The target was a GCN5-related N-acetyltransferase from Puniceispirillum.

Target sequence: MTEITTKRLILRQATSRDKSTLVREIGAWDVARWLTRVPYPYTEHHADEFLHIIKDQPFNINIFRQHKLIGGVVLTTDADTQSYELGYWLGASHWGHGYATEAARAFLDIVQKTLDATYIKASYITGNEASAHVLNKLGFQETGTEETYCLPRKKMVTCVTLRLATNI

Starting nanobody, numbered sequentially along its chain: EVQLVESGGGLVQAGESLRLSCAASGSIFFGTFMGWYRQPPGKQREGVAAILSDDDEDYAESVKGRFAISKANAKNTVYLQMNSLRPEDTAVYYCKVLAGFRYYWGQGTQVTVSS

Here is the predicted structure of the unmutated complex.
């Protein structure tokens, strides 16, 4: 994945230089509790595994503002439905500036040019109004709910599921 | 590449027990989450049980006290002991693992509980 530039942000893969910032930002409870796939407590060992894994995942990138990591955006695949799912996060101190929408829109524009997909899925844990707002701005439409295990909370949670048609 | 294979399903009478196994192959081991899901006939897939790397367990309310999840790390295998089975437990059972930020699913094993 090449570097993506927006008005205020750069989207690129993290390196070892970003490790301490990654641990601090994603590892805050206010952030992690909304991310079903992120281990908690989030440690330097987890960040080392992440930095290794992304070498083989070109659509797993991070959001930078003024050379500092502030979040992430990822497209994952679901083998049983052959579909793509958008995920994203911002560190809590970076909320409220439209960065998530800006990053996700630029990311999706590139993904749609690269992938031959009819739609892209997304989900958020029930009660995550900020994520609901971002996904609505991006044009995602609700499709239902599902139960998902949330690693930080160590329990099943209800997620709202959504889809974005890629030919609009 | 990770592959998951479920086994241990079958036809049983209400009140009987079954033990499901899910064996993982490939470079899977660092599983922070292993779990069982089921899809009843004509219904959406639903969560049944989960086990974490620190052995914390979680269960759906409908199976608490009847089902028990466990794992054998040396064998890369997760188990589901299903006791006091009911006709409502009839479903295709799938194991699910989170590895490398991706979810992996088994192909499923049929469990049928007759009255």
């Amino acid at each position: 994945m090449t570097e993506i530039t927006t008005k205020r942000l750069i989207l690129r893969q993290a390196t070892s230089r970003d490790k301490s910032t990654l641990v601090r930002e994603i590892g805050a409870w206010d952030v992690a509790r909304w991310l079903t796939r992120v281990p908690y407590p989030y440690t330097e060992h987890h960040a080392d595994e992440f930095l290794h894994i992304i070498k083989d995942q070109p659509f797993n990138i991070n959001i930078f503002r003024q050379h500092k990591l502030i979040g992430g955006v990822v497209l994952t695949t679901d083998a049983d439905t052959q579909s793509y799912e958008l995920g994203y996060w911002l560190g809590a101190s970076h909320w409220g500036h439209g960065y998530a929408t800006e990053a996700a829109r630029a990311f999706l524009d590139i993904v749609q040019k690269t992938l031959d997909a009819t739609y892209i899925k997304a989900s958020y844990i029930t009660g995550n109004e900020a994520s609901a707002h971002v996904l609505n701005k991006l044009g995602f439409q609700e499709t239902g709910t599902e139960e998902t295990y949330c690693l930080p909370r160590k329990k099943m949670v209800t997620c709202v599921t959504l889809r974005l048609a890629t030919n609009i | 590449e990770v592959q998951l294979v479920e086994s241990g399903g079958g036809l049983v009478q209400a009140g009987e027990s079954l033990r499901l196994s899910c064996a993982a192959s490939g470079s899977i081991f660092f599983g922070t989450f292993m779990g069982w899901y089921r899809q009843p006939p004509g219904k959406q897939r639903e969560g049944v049980a989960a086990i974490l790397s620190d052995d914390d367990e979680d269960y759906a309310e409908s199976v608490k006290g009847r089902f028990a999840i466990s794992k054998a790390n040396a064998k890369n295998t997760v188990y589901l002991q299903m006791n006091s089975l009911r006709p409502e437990d009839t479903a295709v059972y799938y194991c699910k693992v989170l590895a490398g930020f991706r979810y992996y699913w088994g192909q499923g094993t049929q469990v049928t509980v007759s009255s």

Every structure and binding outcome here came from computation, not from experiment.

## Design 1: F33→Y

In the binder's CDR1, F33→Y added a hydroxyl to a ring that lay against target Y149 and L151. The modelled interface improved, and this design became the parent sequence. The tyrosine stayed on Y149 but no longer reached L151, so the contacts did not explain the gain.

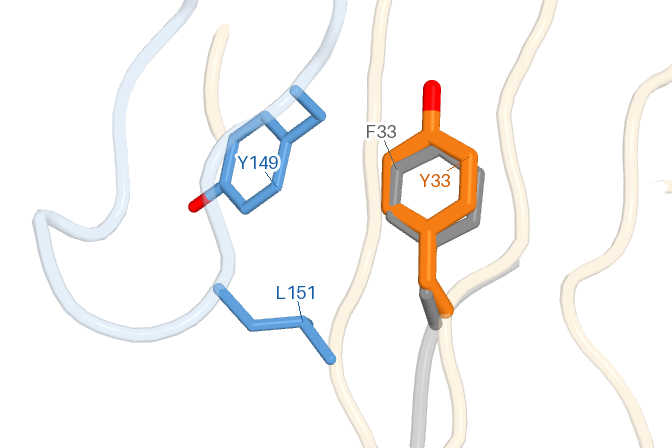
F33→Y, with the old side chain in gray, the new one in orange, and target Y149 and L151 in blue. Dashes in these pictures mark polar contacts in a single prediction; the text follows the consensus of the predictions, so the two can differ.

## Design 2: G31→K

G31→K replaced a CDR1 glycine that had no consistent contact with the target. The predicted effect was positive, and the edit was kept. The lysine found no lasting partner either, but neighbouring binder F30 now rested against target H52. Replacing a flexible glycine may have favored a loop shape that presented this ring better.

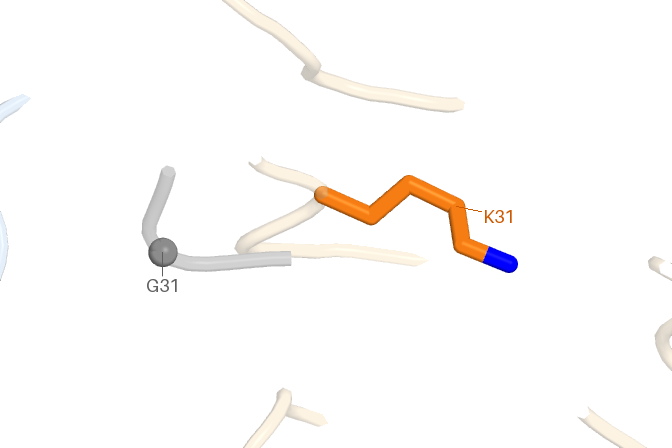
G31→K, with the old binder overlaid on the new pose and no target residue near enough to draw.

## Design 3: A99→K

A99→K put a lysine into CDR3, in place of an alanine that did not regularly touch the target. The modelled interface deteriorated, so the alanine stayed. K99 had no steady partner, and although binder D58 gained contact with target K155, binder F30 came away from target H52. The long, charged side chain may have disturbed the neighbouring loop.

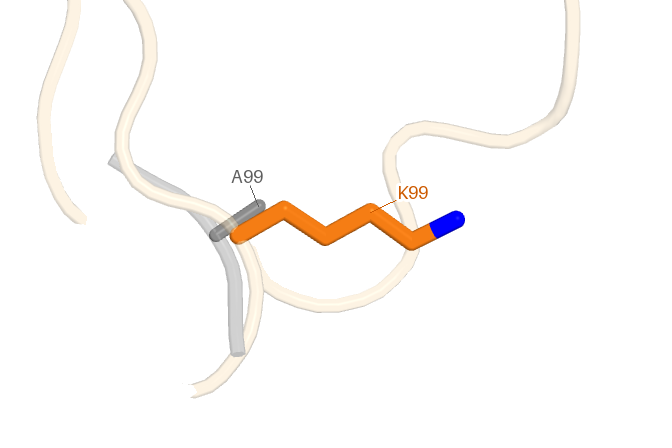
A99→K, with no target residue close enough to show.

## Design 4: Y103→K

Binder Y103, in CDR3, lay against target R37, and Y103→K exchanged its ring for a cationic chain. The predicted effect was strongly negative, and the edit was dropped. The lysine formed a salt bridge with target E85 but sat near the like charges of target R37 and K121, while binder G100 lost its backbone hydrogen bond to target Q57. Aromatic rings pair well with arginine, so lost packing and added repulsion probably outweighed the new bridge.

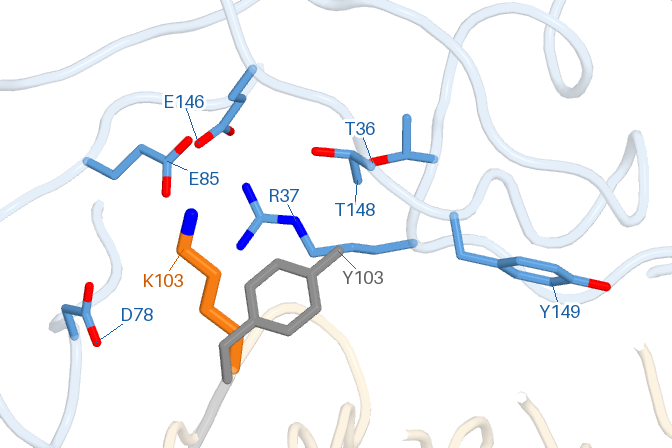
Y103→K among target residues including T36, R37, D78 and E85.

## Design 5: L52→F, R102→Q and Y103→R

This design combined L52→F in CDR2 with R102→Q and Y103→R in CDR3. Binder L52 had touched target Y149, L151 and K154, R102 had grazed target R37, Q57 and T77, and Y103 had rested on target R37. The modelled interface deteriorated sharply, leaving the parent sequence in place. The binder could not be positioned reliably, so no new contacts could be read. Another cation at 103 was a plausible cause, but the edits were not tested separately.

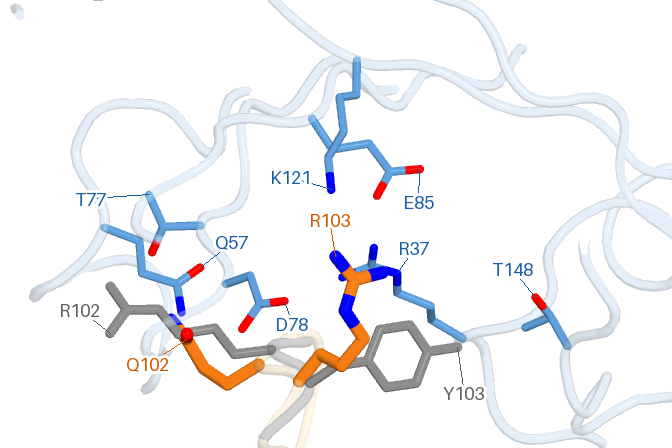
Y103→R and R102→Q overlaid on the earlier pose, near target R37, Q57, T77, E85 and K121.

## Design 6: L52→A

L52→A trimmed the CDR2 leucine that contacted target Y149, L151 and K154. The predicted effect was about neutral, and the leucine was retained. Alanine reached only Y149. Elsewhere, binder D58 gained contact with target K155 and a hydrogen bond to the backbone of target M156, and binder K96 hydrogen-bonded to target T148. These additions may have offset the lost packing.

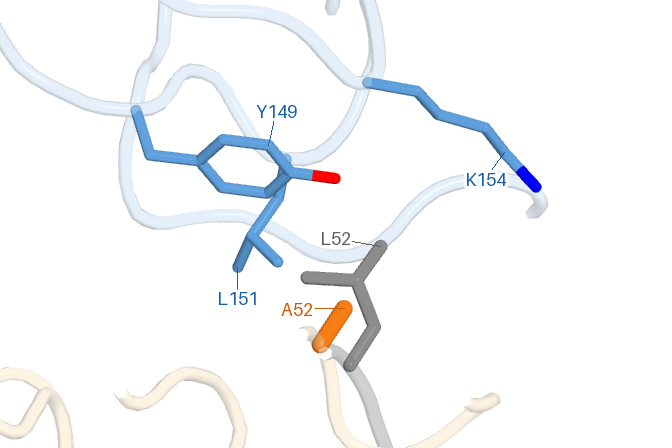
L52→A beside target Y149, L151 and K154.

## Design 7: E57→T, G100→A and R102→V

E57→T changed a CDR2 residue with no steady partner, while G100→A and R102→V changed CDR3. The glycine's backbone had hydrogen-bonded to target Q57, and the arginine had only brushed target R37, Q57 and T77. Together the edits improved the modelled interface, and all three entered the parent sequence.

Binder A100 kept the hydrogen bond and added packing against target I53, whereas T57 and V102 engaged the target as little as their predecessors had. A methyl group meeting a hydrophobic helix residue offered a plausible reason, though the alanine's contribution was not isolated.

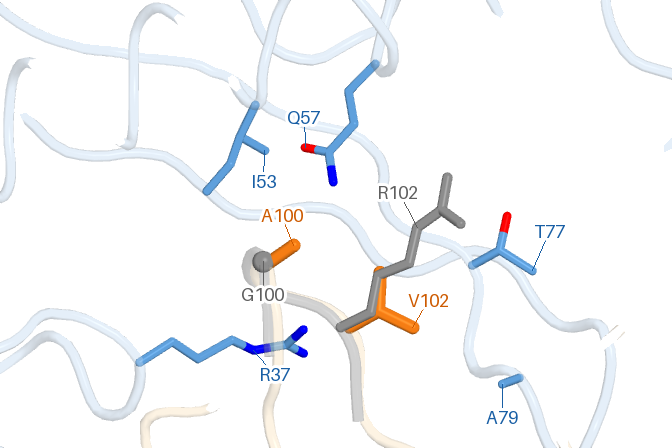
R102→V and G100→A with target R37, I53, Q57, T77 and A79.

## Design 8: Y103→D

Y103→D placed a short acid where the CDR3 tyrosine had leaned on target R37. A large deterioration of the modelled interface followed, and the edit was discarded. The aspartate touched R37 and formed a salt bridge with it, but the binder shifted. Binder F101 gained target V38 and Y42, and binder W105 gained target A79. Meanwhile, binder Y37 left target M156, and binder L52 and D54 both lost target K154. The charge pair apparently could not replace the ring's role in holding the pose.

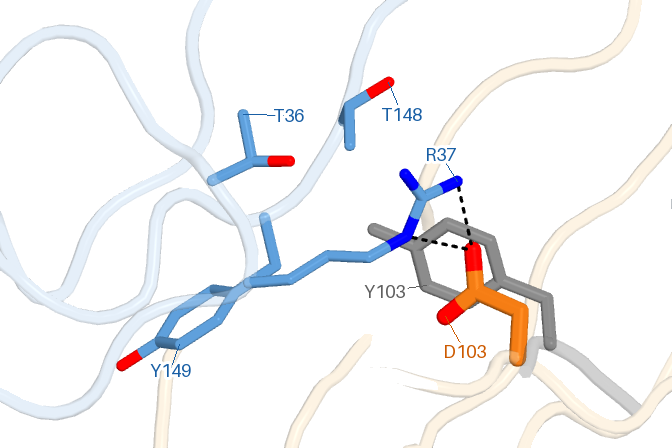
Y103→D with target T36, R37, T148 and Y149.

## Design 9: A100→P

In CDR3, A100→P replaced the alanine that touched target I53 and hydrogen-bonded through its backbone to target Q57. The predicted effect was heavily negative, so A100 remained. No dependable pose emerged. Proline lacks a backbone amide hydrogen and restricts loop geometry, and either property could have disrupted the fit against Q57.

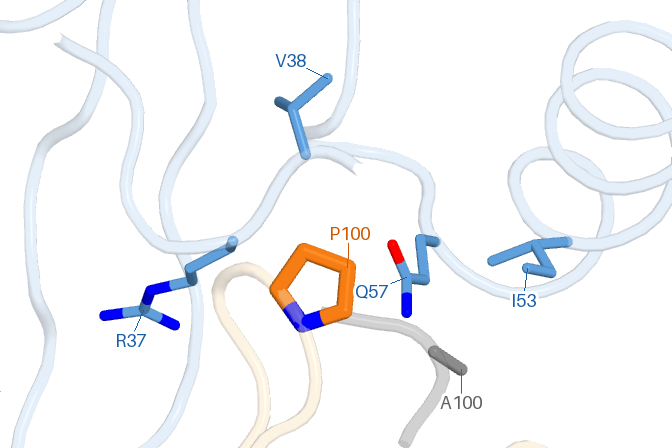
A100→P superimposed on the earlier pose, with target R37, V38, I53 and Q57.

## Design 10: F30→I, Y33→Q and Y104→W

F30→I and Y33→Q in CDR1 came with Y104→W in CDR3. Binder F30 had lain against target E49, H52 and I53, Y33 had contacted target Y149, and Y104 had just reached target A79. The modelled interface deteriorated greatly, and none of the edits was kept. The binder's placement was too uncertain to assign contacts. Removing aromatic rings from two separate target patches may have been responsible, but the larger tryptophan could not be excluded.

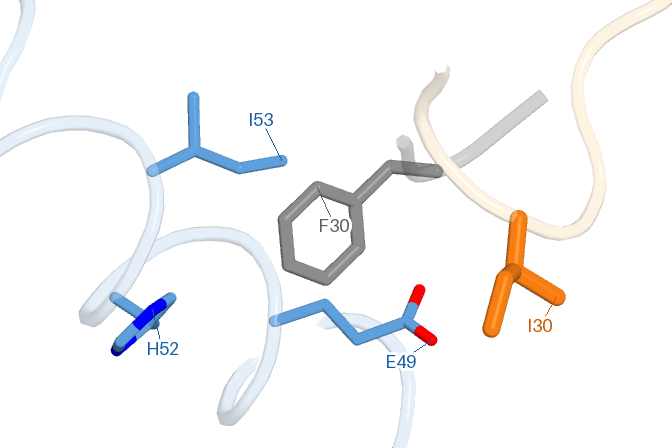
F30→I overlaid on the earlier pose, beside target E49, H52 and I53.

## Design 11: D58→Y

D58→Y introduced a ring at a CDR2 aspartate that touched target Y149. The modelled interface was essentially unchanged, and the parent sequence stood. The tyrosine spread across target Y149, K155 and M156. In the binder's framework, Y37 hydrogen-bonded to the backbone of target Y149, and Q44 bonded to target T145. However, binder L52 lost its packing against target K154 and binder D54 lost its salt bridge to it, so gains and losses seemed to cancel.

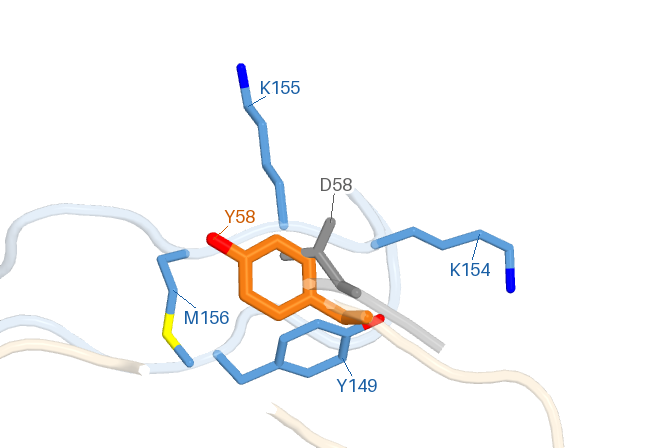
D58→Y with target Y149, K154, K155 and M156.

## Design 12: D54→W

Binder D54, in CDR2, formed a salt bridge with target K154, and D54→W substituted a bulky, neutral ring. The predicted effect was strongly negative, and the aspartate stayed. Tryptophan made no stable target contact, and binder L52 also lost K154. Design 11 had absorbed the same losses, so the cost here probably reflected the lack of compensating contacts or a poor fit of tryptophan in the loop.

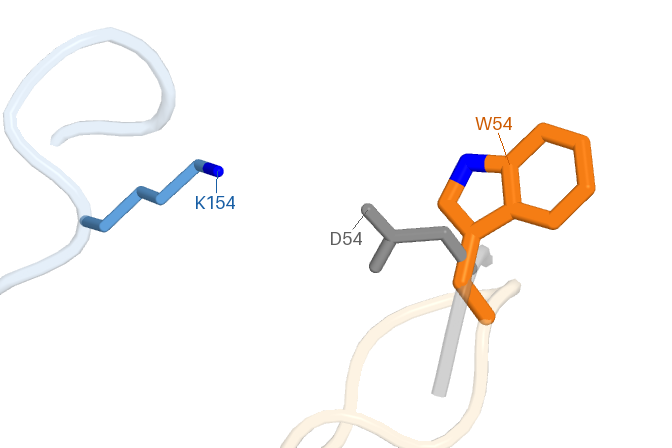
D54→W near target K154.

## Design 13: V102→R

V102→R restored the original CDR3 arginine where valine had lightly touched target R37, Q57 and T77. This made little difference to the modelled interface, and valine was carried forward. The arginine merely skimmed R37 and T77. The gain in Design 7 therefore more likely came from G100→A, E57→T or both.

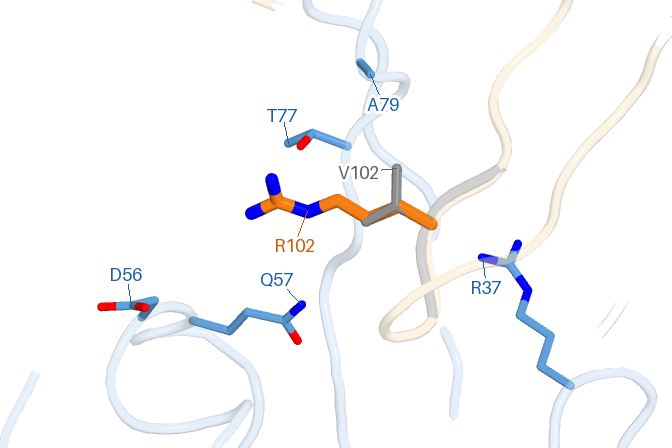
V102→R with target R37, D56, Q57, T77 and A79.

## Design 14: D56→F

Binder D56, in CDR2, also formed a salt bridge with target K154, and D56→F exchanged the acid for a hydrophobic ring. The predicted effect was positive, making this the new parent sequence. The phenylalanine lay against K154, and binder D58 gained a hydrogen bond to target Y149. Lysine has a hydrocarbon stem as well as a charged tip, so the ring may have covered the stem while binder D54 satisfied the charge.

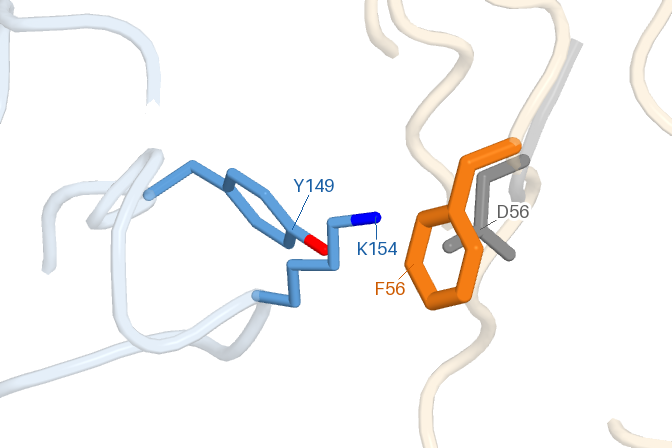
D56→F beside target Y149 and K154.

## Design 15: Y103→D

Y103→D was now applied to the parent sequence carrying F56, where the tyrosine still rested on target R37. The modelled interface deteriorated severely, and the tyrosine was retained. The aspartate contacted and salt-bridged R37 and made a backbone hydrogen bond to target T76, but the pose moved again.

Binder T32 and Y94 met target P39 and A79, respectively, and binder R45 paired with target D78. In exchange, binder F30 left target H52 and I53, and binder Y37 left target M156. The repeated shift supported the inference that the ring helped orient the whole binder.

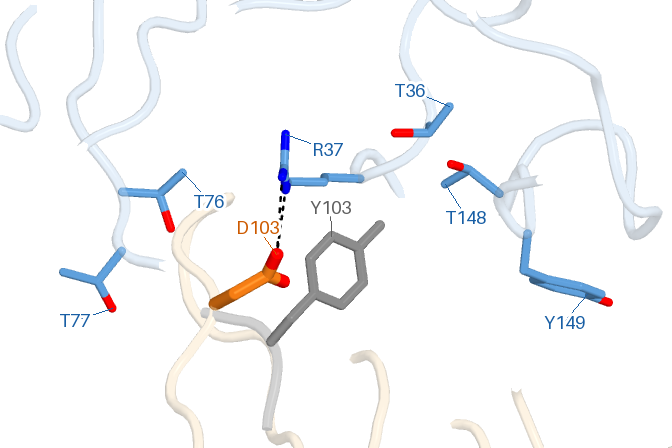
Y103→D among target T36, R37, T76, T77, T148 and Y149.

## Design 16: T32→N

T32→N altered a CDR1 threonine that had only glancing contact with target L151. The predicted effect was large and negative, so the edit was not adopted. The binder had no reliable placement, and the threonine's slight contact did not explain so great a loss. Its branched side chain may have supported the loop that carried binder F30 and Y33.

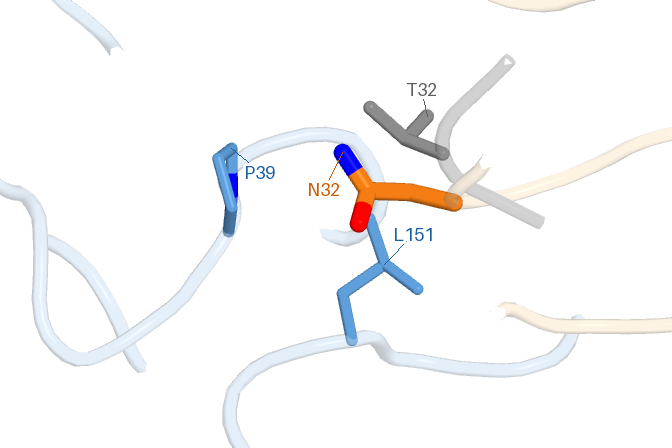
T32→N laid over the earlier pose, with target P39 and L151.

## Design 17: F56→E

F56→E put an acid longer than the original aspartate where the CDR2 ring had lain against target K154. The modelled interface deteriorated, and phenylalanine was kept. Glutamate both touched K154 and formed a salt bridge with it, but binder D54 lost its own bridge, and binder L52 lost target L151 and K154. With both acids faring worse than phenylalanine at 56, a nonpolar surface appeared more useful there than another negative charge.

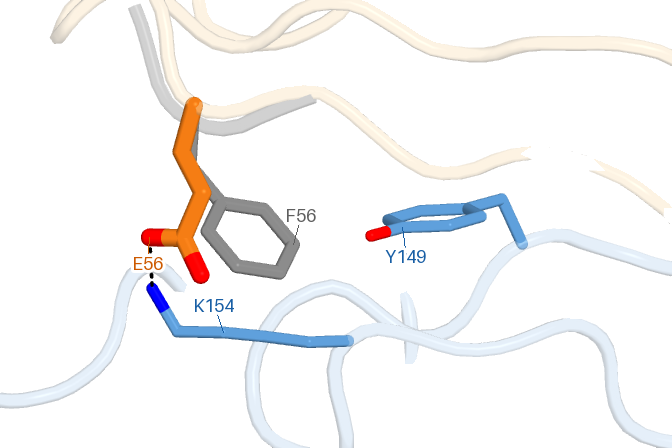
F56→E beside target Y149 and K154.

## What the predictions favored

Design 14 was the best overall, with a confidently modelled interface that was greatly improved over the start. It carried G31→K, F33→Y, D56→F, E57→T, G100→A and R102→V.

Final sequence: EVQLVESGGGLVQAGESLRLSCAASGSIFFKTYMGWYRQPPGKQREGVAAILSDDFTDYAESVKGRFAISKANAKNTVYLQMNSLRPEDTAVYYCKVLAAFVYYWGQGTQVTVSS

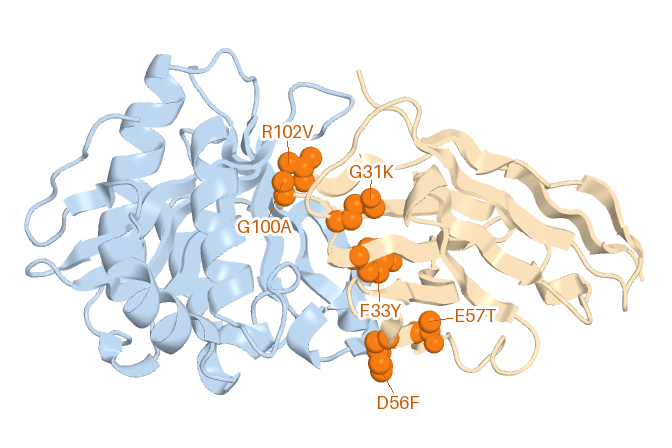
The final complex, with the target in pale blue, the binder in pale orange, and side chains that differ from the start as orange spheres.

Around target R37, the predictions favored tyrosine at binder 103, alongside packing from L98 and a backbone hydrogen bond from F101. The target helix spanning E49 to I53 was covered by the rings of binder F30 and F101 and by the small A100, whose backbone bonded to target Q57.

At target Y149, L151 and K154, the favored binder combined tyrosine at 33, aspartate at 54 for the lysine's charge, and a hydrophobic ring at 56. Binder A50, L52 and D58 completed this patch, while binder Y37 and Y104 reached target M156 and A79, respectively. Alanine at 52, tyrosine at 58 and arginine at 102 were tolerated without benefit.

The predictions argued against a charge of either sign at binder 103, proline at 100, tryptophan at 54 and an acid at 56. Loop positions with little target contact also mattered: lysine was favored at 31 but not at 99, and asparagine was strongly disfavored at 32. A new salt bridge was a poor trade whenever it replaced an aromatic ring already lying against target R37 or K154.